A nanobody against an aminoglycoside phosphotransferase domain-containing protein

The starting design was a 119-residue nanobody, modelled with its three CDR loops and part of its framework against an aminoglycoside phosphotransferase domain-containing protein from Donghicola. All structures and binding effects here were computed, and none should be taken as a laboratory result.

Target sequence: MARRARQADADVTLNLAEAMAAFGLGDCAGAIPLGRRSWRVRSGSADWVLKLSETAQVAGLRNEARCLAALAEVECRFTESDRWAALLRPYIEGEALAAQPNAMESLSGCLARLHAQGFAFCDLTPANVIHSGGMCHLIDWEFCTPIGTKVEDMPLRPYSSGFTHPDLIWGRGLVRPEFDFFSLERAEVVPENRTHC

Starting nanobody: QVQLVESGGGLVQAGGSLRLSCAASGITSDNGAAGWYRQAPGKERELVAGIMLDVGRKYYADSVKGRFTISRDNAKNTVYLQMNSLKPEDTAVYYCAAIVGRRWQKQYWGQGTQVTVSS

Predicted complex (target, then binder):
């Protein structure tokens, strides 16, 4: 068990170095971890987020790159090898939704625009929203899916406890805006970052 | 390695009751979901009942509401489906499913147990 965990950590370090080289970013010594598979990196005068996927979740990262470019109009770069995929997107300075509860109206507007484009986000949680400059920014677009897609046909389905619509969990019906409305209601009542006493 | 073992199926007359059990091994997550699906000959697999393991929220198909009850024994890592007032249309192979993961679902399925309801 311990040997397997150390091997997985070593593989992540090697794959990070390869991904950074593929983006022309140099050595990974200056990369600041944001999570297990994401880093804040500096390139030129701007900061970026590098995300790395190495398994069946590569399809999710590829979908995120597509959605960022097409739906959010966010500059991003995407590359993959036979062992991993990597995404480079702008770092967004701001606060998580839980720090700004009065941002719900902005978030509802973001969802309405996405739904008008024929897509549902499918994994709305407070952790997937950054409030910056008076606006909400959706992040982690891996599950964003065309409305009308059979849920059972999604290549990856979300599971964010307390926020994911039951039909997404159980593989029922079609992708629809109500999945995001379900999650939005949950974000207003039970903020993810709050302790329940 | 994750394994799900169903038991409790069999033949029963209409109006009768059965209790299905799903014993899980290789899973120690308290932030997932577990449930029962069924598939009758010539039909698609459908969800019968589910339970969210972290918050305890239960879900039932409309066709079984009021007749079936899902429950969990955390000490035994087992999920139960109590099936009352059984009807011939409840005849199917019943599959236990476990859904785990932090953001992405990983799904595990049992081999199935036959339930036959005679009229």
């Amino acid at each position: 068990m311990a040997r397997r965990a150390r091997q997985a950590d070593a593989d992540v370090t090697l794959n990070l170095a390869e991904a950074m080289a593929a983006f022309g970013l140099g050595d990974c010594a200056g990369a600041i971890p944001l999570g297990r598979r994401s880093w804040r990196v500096r390139s030129g005068s701007a900061d970026w987020v590098l995300k790395l996927s190495e398994t069946a979740q590569v399809a999710g990262l590829r979908n995120e790159a597509r959605c960022l470019a097409a739906l959010a109009e966010v500059e991003c770069r995407f590359t993959e090898s036979d062992r991993w995929a990597a995404l480079l997107r702008p770092y967004i300075e701001g606060e998580a939704l839980a720090a700004q509860p009065n941002a719900m109206e902005s978030l509802s507007g973001c969802l309405a625009r996405l739904h008008a484009q024929g897509f549902a986000f499918c994994d709305l949680t407070p952790a997937n929203v950054i409030h910056s400059g008076g606006m909400c920014h959706l992040i982690d677009w891996e599950f964003c899916t065309p409305i009308g897609t059979k849920v059972e046909d999604m290549p990856l389905r979300p599971y964010s406890s307390g926020f994911t619509h039951p039909d997404l969990i159980w593989g029922r019906g079609l992708v629809r805006p109500e999945f995001d409305f379900f999650s939005l209601e949950r974000a207003e009542v039970v903020p993810e970052n709050r302790t329940h006493c | 390695q994750v394994q799900l073992v169903e038991s409790g199926g069999g033949l029963v007359q209409a109006g009768g009751s059965l209790r299905l059990s799903c014993a899980a091994s290789g899973i120690t997550s308290d932030n997932g979901a577990a449930g029962w699906y069924r598939q009758a000959p010539g039909k698609e697999r459908e969800l019968v009942a589910g339970i969210m393991l972290d918050v305890g929220r239960k879900y039932y198909a409309d066709s079984v509401k009021g007749r079936f009850t899902i429950s969990r024994d955390n000490a035994k890592n087992t999920v139960y489906l109590q099936m009352n007032s059984l009807k011939p249309e409840d005849t199917a192979v019943y599959y236990c499913a476990a859904i785990v993961g932090r953001r992405w679902q990983k799904q595990y399925w049992g081999q199935g147990t036959q339930v036959t309801v005679s009229s």

Residues are numbered sequentially along each chain, without an antibody numbering scheme. The binder's A33, Y37, L47 and I99 gathered around the target's W170, while its G32 and M52 met the target's Y159. In CDR3, R103 formed salt bridges with the target's D123, D140 and E142, W104 rested against a patch including F143 and L156, and Q105 hydrogen-bonded to R157 and nearby backbone.

Round 1. We begin with G32P+G35D, in CDR1. The backbone of G32 hydrogen-bonded to the target's Y159, and G35 grazed W170. The pair was predicted to diminish binding sharply, and no reliable pose emerged. Proline restricts the backbone and lacks an amide hydrogen, while aspartate may have buried a charge near W170, so either could have been responsible.

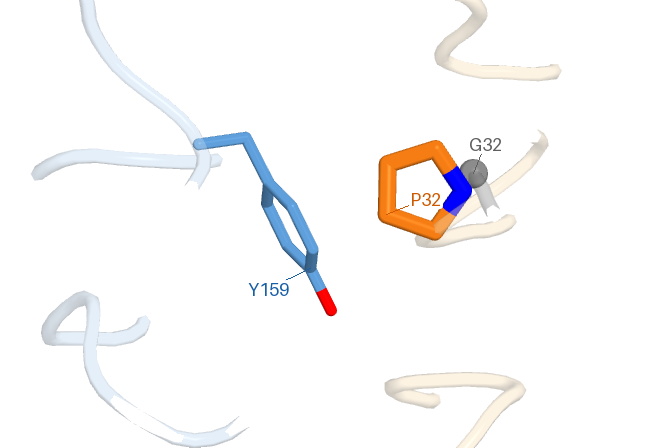
G32P beside the target's Y159, with the old side chain in gray, the new one in orange and target residues in blue. Dashes in these pictures mark polar contacts in a single prediction; the discussion ignores those that don't recur across predictions.

Round 2. M52Y changed a CDR2 methionine that lay against the target's Y159 and I169. It came out far behind in the prediction, without a trustworthy pose. A flexible methionine can bend to fit between hydrophobic neighbors, and the broad, rigid tyrosine ring probably could not.

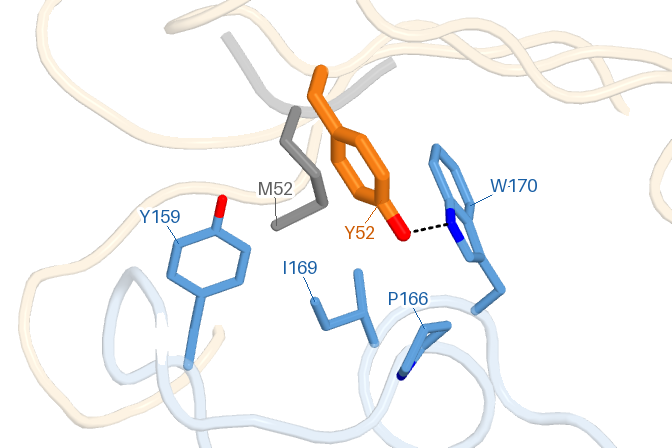
M52Y with the target's Y159, P166, I169 and W170.

Round 3. G50N+I51R replaced two CDR2 residues that only brushed the target's W170. The variant was greatly inferior by the score and could not be placed with confidence. Asparagine may have crowded the tryptophan, or arginine may have disturbed the nanobody's core, toward which this isoleucine usually points.

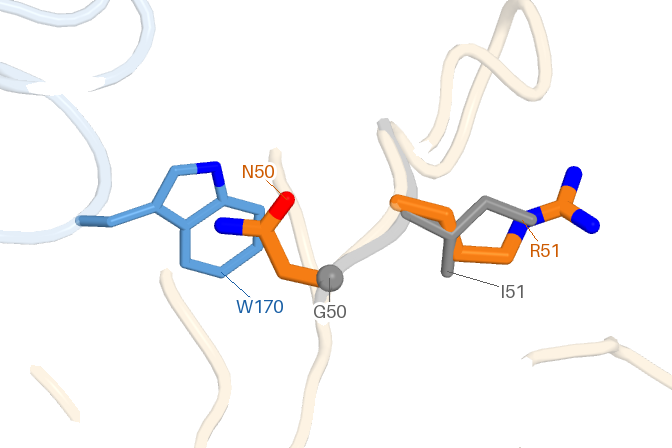
G50N+I51R, overlaid on the earlier design's pose, near the target's W170.

Round 4. R102G removed a CDR3 side chain that had little contact with the target's Y159 and S160. This mutation was predicted to boost binding, and the variant became the current lead. G102 made a backbone-to-backbone hydrogen bond with Y159, and the binder's I99 and Q105 now also leaned on that tyrosine. The binder's R103 lost its own backbone bond to Y159 and its salt bridge with D123. Glycine's flexibility likely let the loop settle more closely around the tyrosine.

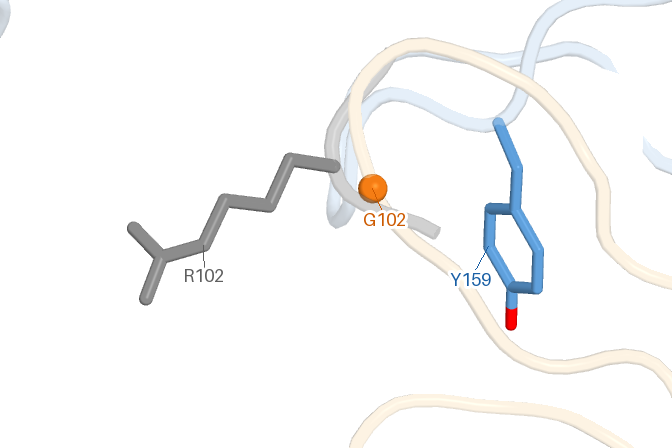
R102G next to the target's Y159.

Round 5. V100I+R103P+W104Y rewrote more of CDR3. V100 skimmed the target's Y159, R103 paired with D140 and E142 but sat near the positive K51, and W104 touched Q57, G60, E142, F143 and L156. The trio was superior by the score, and all three mutations were carried forward. I100 still only skimmed Y159, P103 lightly touched F143, and Y104 kept Q57, F143 and L156. The binder's Q105 lost a hydrogen bond to the target's I169 backbone. Lost contacts hardly explain a gain, though proline may have steadied the loop and relieved repulsion from K51. The salt bridges, at least, appeared dispensable.

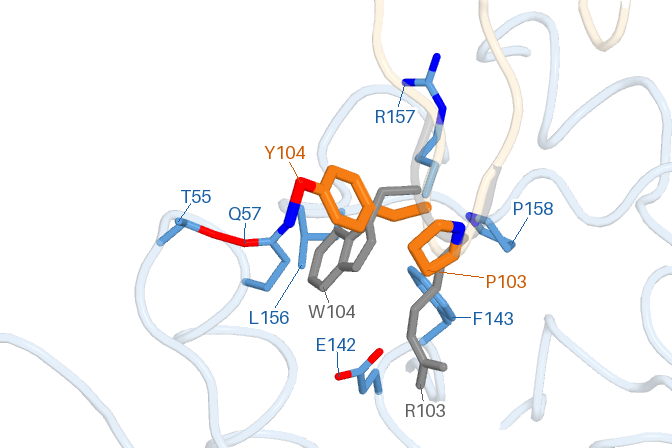
R103P+W104Y with target residues including Q57, E142, F143 and L156.

Round 6. Next came Q105F+Q107L, also in CDR3. Q105 lay against the target's R157 and Y159 and hydrogen-bonded to R157 and the backbones of P158 and L168, whereas Q107 hardly reached R157. The design fell far behind the current lead in the prediction, with no dependable pose. Phenylalanine cannot reproduce glutamine's side-chain hydrogen bonds, which made it the likelier cause, although the mutations were not separated.

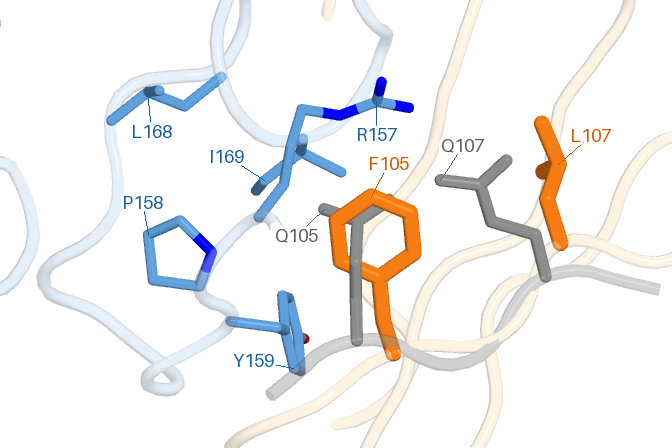
Q105F+Q107L with the target's R157, P158, Y159, L168 and I169.

Round 7. A34M+G101A enlarged a CDR1 residue with marginal contact to the target's W170 and a CDR3 residue with marginal contact to Y159. The pair came out ahead in the prediction, giving a new current lead. M34 remained peripheral to W170, but A101 now packed against Y159, and the binder's N31 gained a hydrogen bond to S161. The added methyl plausibly filled a small gap, though methionine could also have helped by supporting the fold.

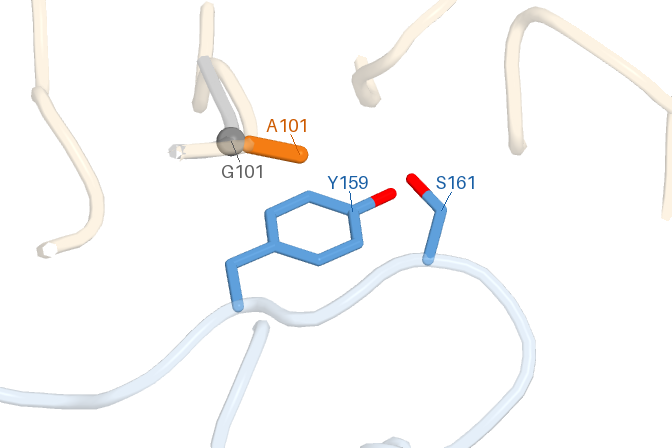
G101A beside the target's Y159 and S161.

Round 8. G50A+Y104N altered the CDR2 glycine at the edge of the target's W170 and the CDR3 tyrosine resting on Q57, F143 and L156. Binding was predicted to diminish greatly, and the pose was uncertain. A small polar asparagine would cover the hydrophobic patch poorly. Position 50 had also now changed in two heavy losses, so it may have had no room for a side chain.

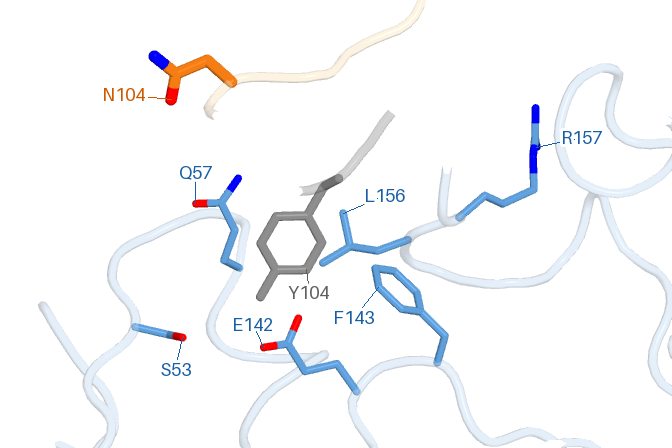
Y104N, overlaid on the earlier design's pose, with target residues including Q57, F143 and L156.

Round 9. In A101V+Y104D, the alanine had been touching the target's Y159, and the tyrosine Q57, F143 and L156. By the score this variant was far inferior, and it yielded no credible pose. Branched valine may have been too large, while aspartate would bring a negative charge to a hydrophobic patch near the target's acidic E142.

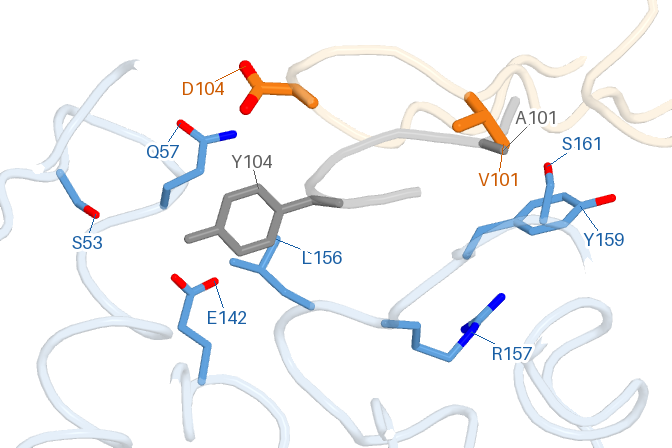
A101V+Y104D, overlaid on the earlier design's pose, with target residues including Q57, E142, L156 and Y159.

Round 10. I99N+G102S+Y104L changed three CDR3 contacts. I99 nestled among the target's Y159, I169 and W170, G102 bonded to the Y159 backbone, and Y104 covered Q57, F143 and L156. The prediction put this design far behind and gave no firm placement. Asparagine in a hydrophobic cluster, a less flexible turn and the loss of a flat ring were all plausible causes.

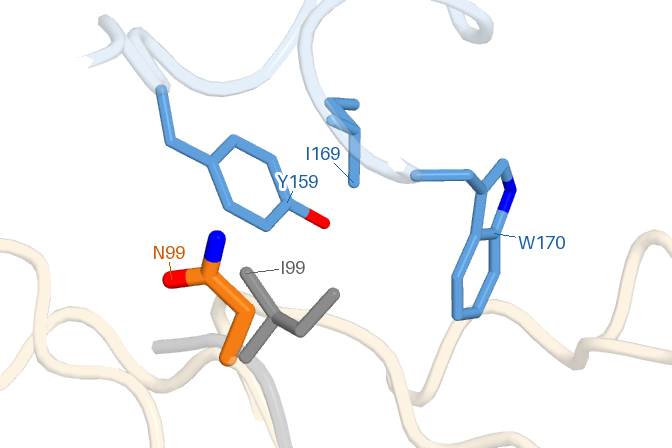
I99N, overlaid on the earlier design's pose, among the target's Y159, I169 and W170.

Round 11. A101L+Y104S+Q105L replaced the alanine against the target's Y159, the tyrosine on the F143 patch and the glutamine bonded to R157, P158 and L168. Together they were predicted to diminish binding steeply. Here a pose remained, in which L101 touched Y159 and S104 kept F143 and L156 but lost Q57. L105 packed against R157, P158, Y159 and I169 and retained the backbone bond to R157, without glutamine's side-chain bonds. The binder's Q107 gained a bond to R157, but its N31 lost S161, and its G32 and I99 both lost Y159. New hydrophobic contacts apparently could not make up for the disrupted network.

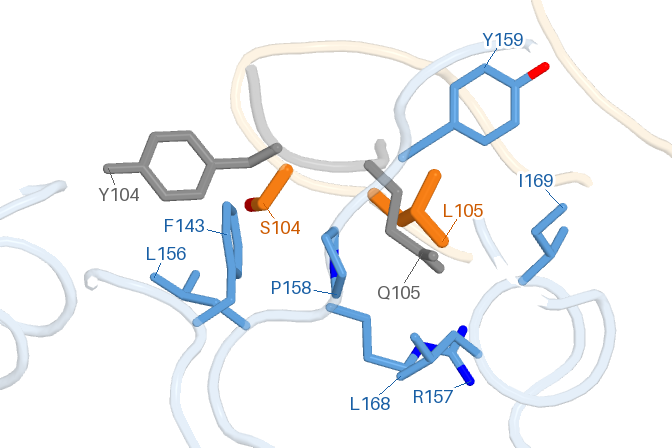
Y104S+Q105L with target residues including F143, L156, R157, P158 and L168.

Round 12. N31E changed the CDR1 asparagine that hydrogen-bonded to the target's S161. It came out level with the current lead in the prediction and was not kept. E31 still touched S161 without the hydrogen bond, suggesting that this bond contributed little.

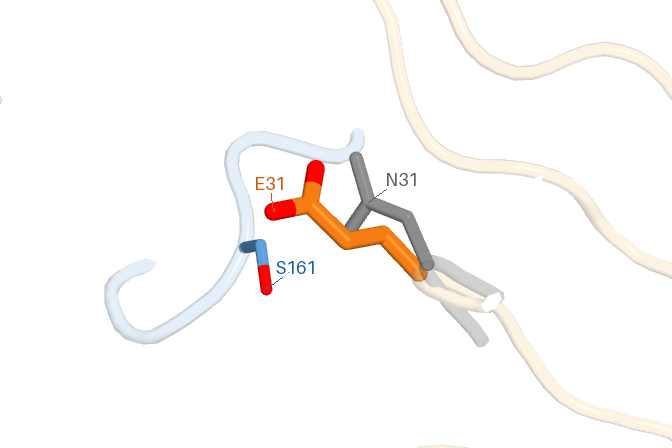
N31E beside the target's S161.

Round 13. G32A+Q107R involved the CDR1 glycine whose backbone bonded to the target's Y159 and the CDR3 glutamine on the fringe of R157. The pair was comparable by the score, so the current lead stayed. A32 preserved the backbone bond, and R107 lay against R157, bringing two positive charges together. Added contact may have offset repulsion, or both positions may simply have tolerated these changes.

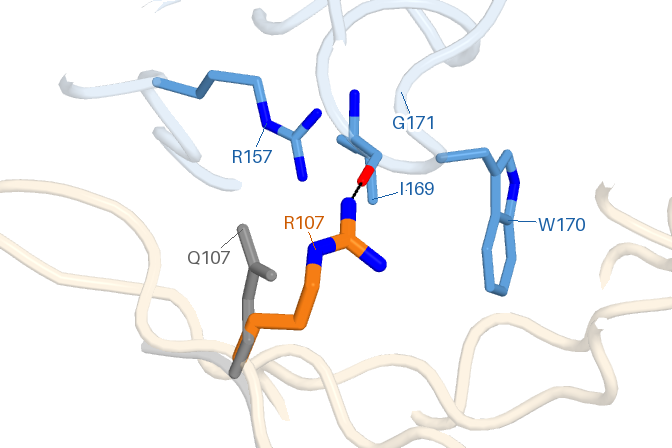
Q107R with the target's R157, I169, W170 and G171.

Round 14. A33E+G35L+A101V enlarged three small residues. A33 sat against the target's W170, G35 just reached it, and A101 met Y159. The combination was predicted to diminish binding severely and produced no convincing pose. Charge or bulk beside W170 could have been at fault, as could valine against Y159.

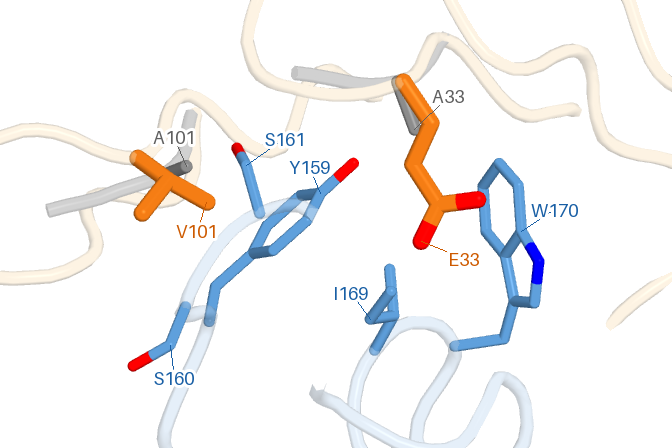
A33E+A101V, overlaid on the earlier design's pose, with target residues including Y159, I169 and W170.

Round 15. Y59P replaced a CDR2 tyrosine lying on the target's P166 and W170. Predicted binding was essentially unchanged, and the mutation was not adopted. P59 kept only W170. The binder's D54 gained packing with Y159 and hydrogen bonds to Y159 and S161, while its N31 and G32 lost their bonds to those residues. One set of contacts seemed to have been traded for another.

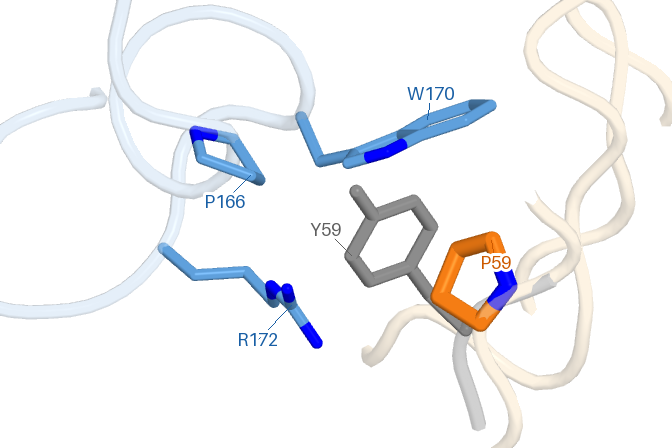
Y59P with the target's P166, W170 and R172.

Round 16. A101L, on its own, changed the CDR3 alanine against the target's Y159. It was much inferior by the score, with no reliable pose. Leucine alone was therefore enough for a large predicted loss. Together with the valine variants, this suggested that the space beside Y159 suited little more than a methyl group.

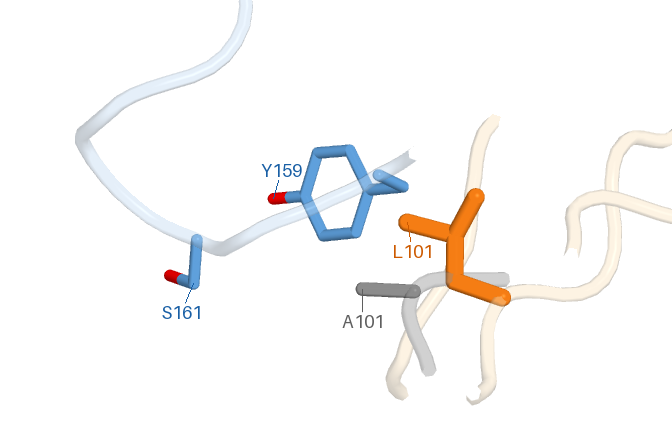
A101L beside the target's Y159 and S161.

The best design overall came from round 7 and carried A34M+V100I+G101A+R102G+R103P+W104Y. It came out far ahead of the start in the prediction, with a confidently modelled interface.

Final nanobody: QVQLVESGGGLVQAGGSLRLSCAASGITSDNGAMGWYRQAPGKERELVAGIMLDVGRKYYADSVKGRFTISRDNAKNTVYLQMNSLKPEDTAVYYCAAIIAGPYQKQYWGQGTQVTVSS

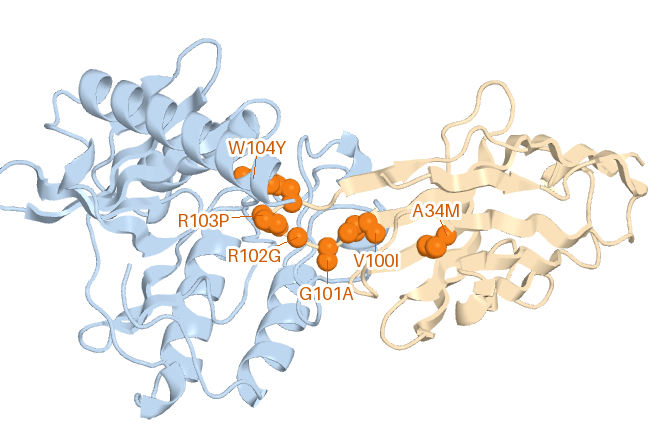
The final complex, with the target in pale blue, the binder in pale orange and side chains that differ from the start as orange spheres.

So what did this target want? The predictions favored a close, largely hydrophobic fit around its Y159, I169 and W170, supplied by the binder's A33, Y37, L47, flexible M52 and I99. Beside Y159, they favored alanine at binder position 101 and glycine at 102, whose backbone bonded to the target. They also favored an aromatic ring at 104 over the target's F143 and L156, and glutamine at 105 to bond with R157 and nearby backbone, though these two preferences rested on combined mutations. Binder positions 31, 59 and 107 tolerated the changes tried, 32 accepted alanine, and 103 did not need its salt bridges. The clearest things to avoid were tyrosine at 52 and leucine at 101, each of which caused a large predicted loss alone. With less certainty, the predictions also disfavored proline at 32, a polar residue at 99, and added bulk or charge at 33, 35 and 50, next to the target's W170.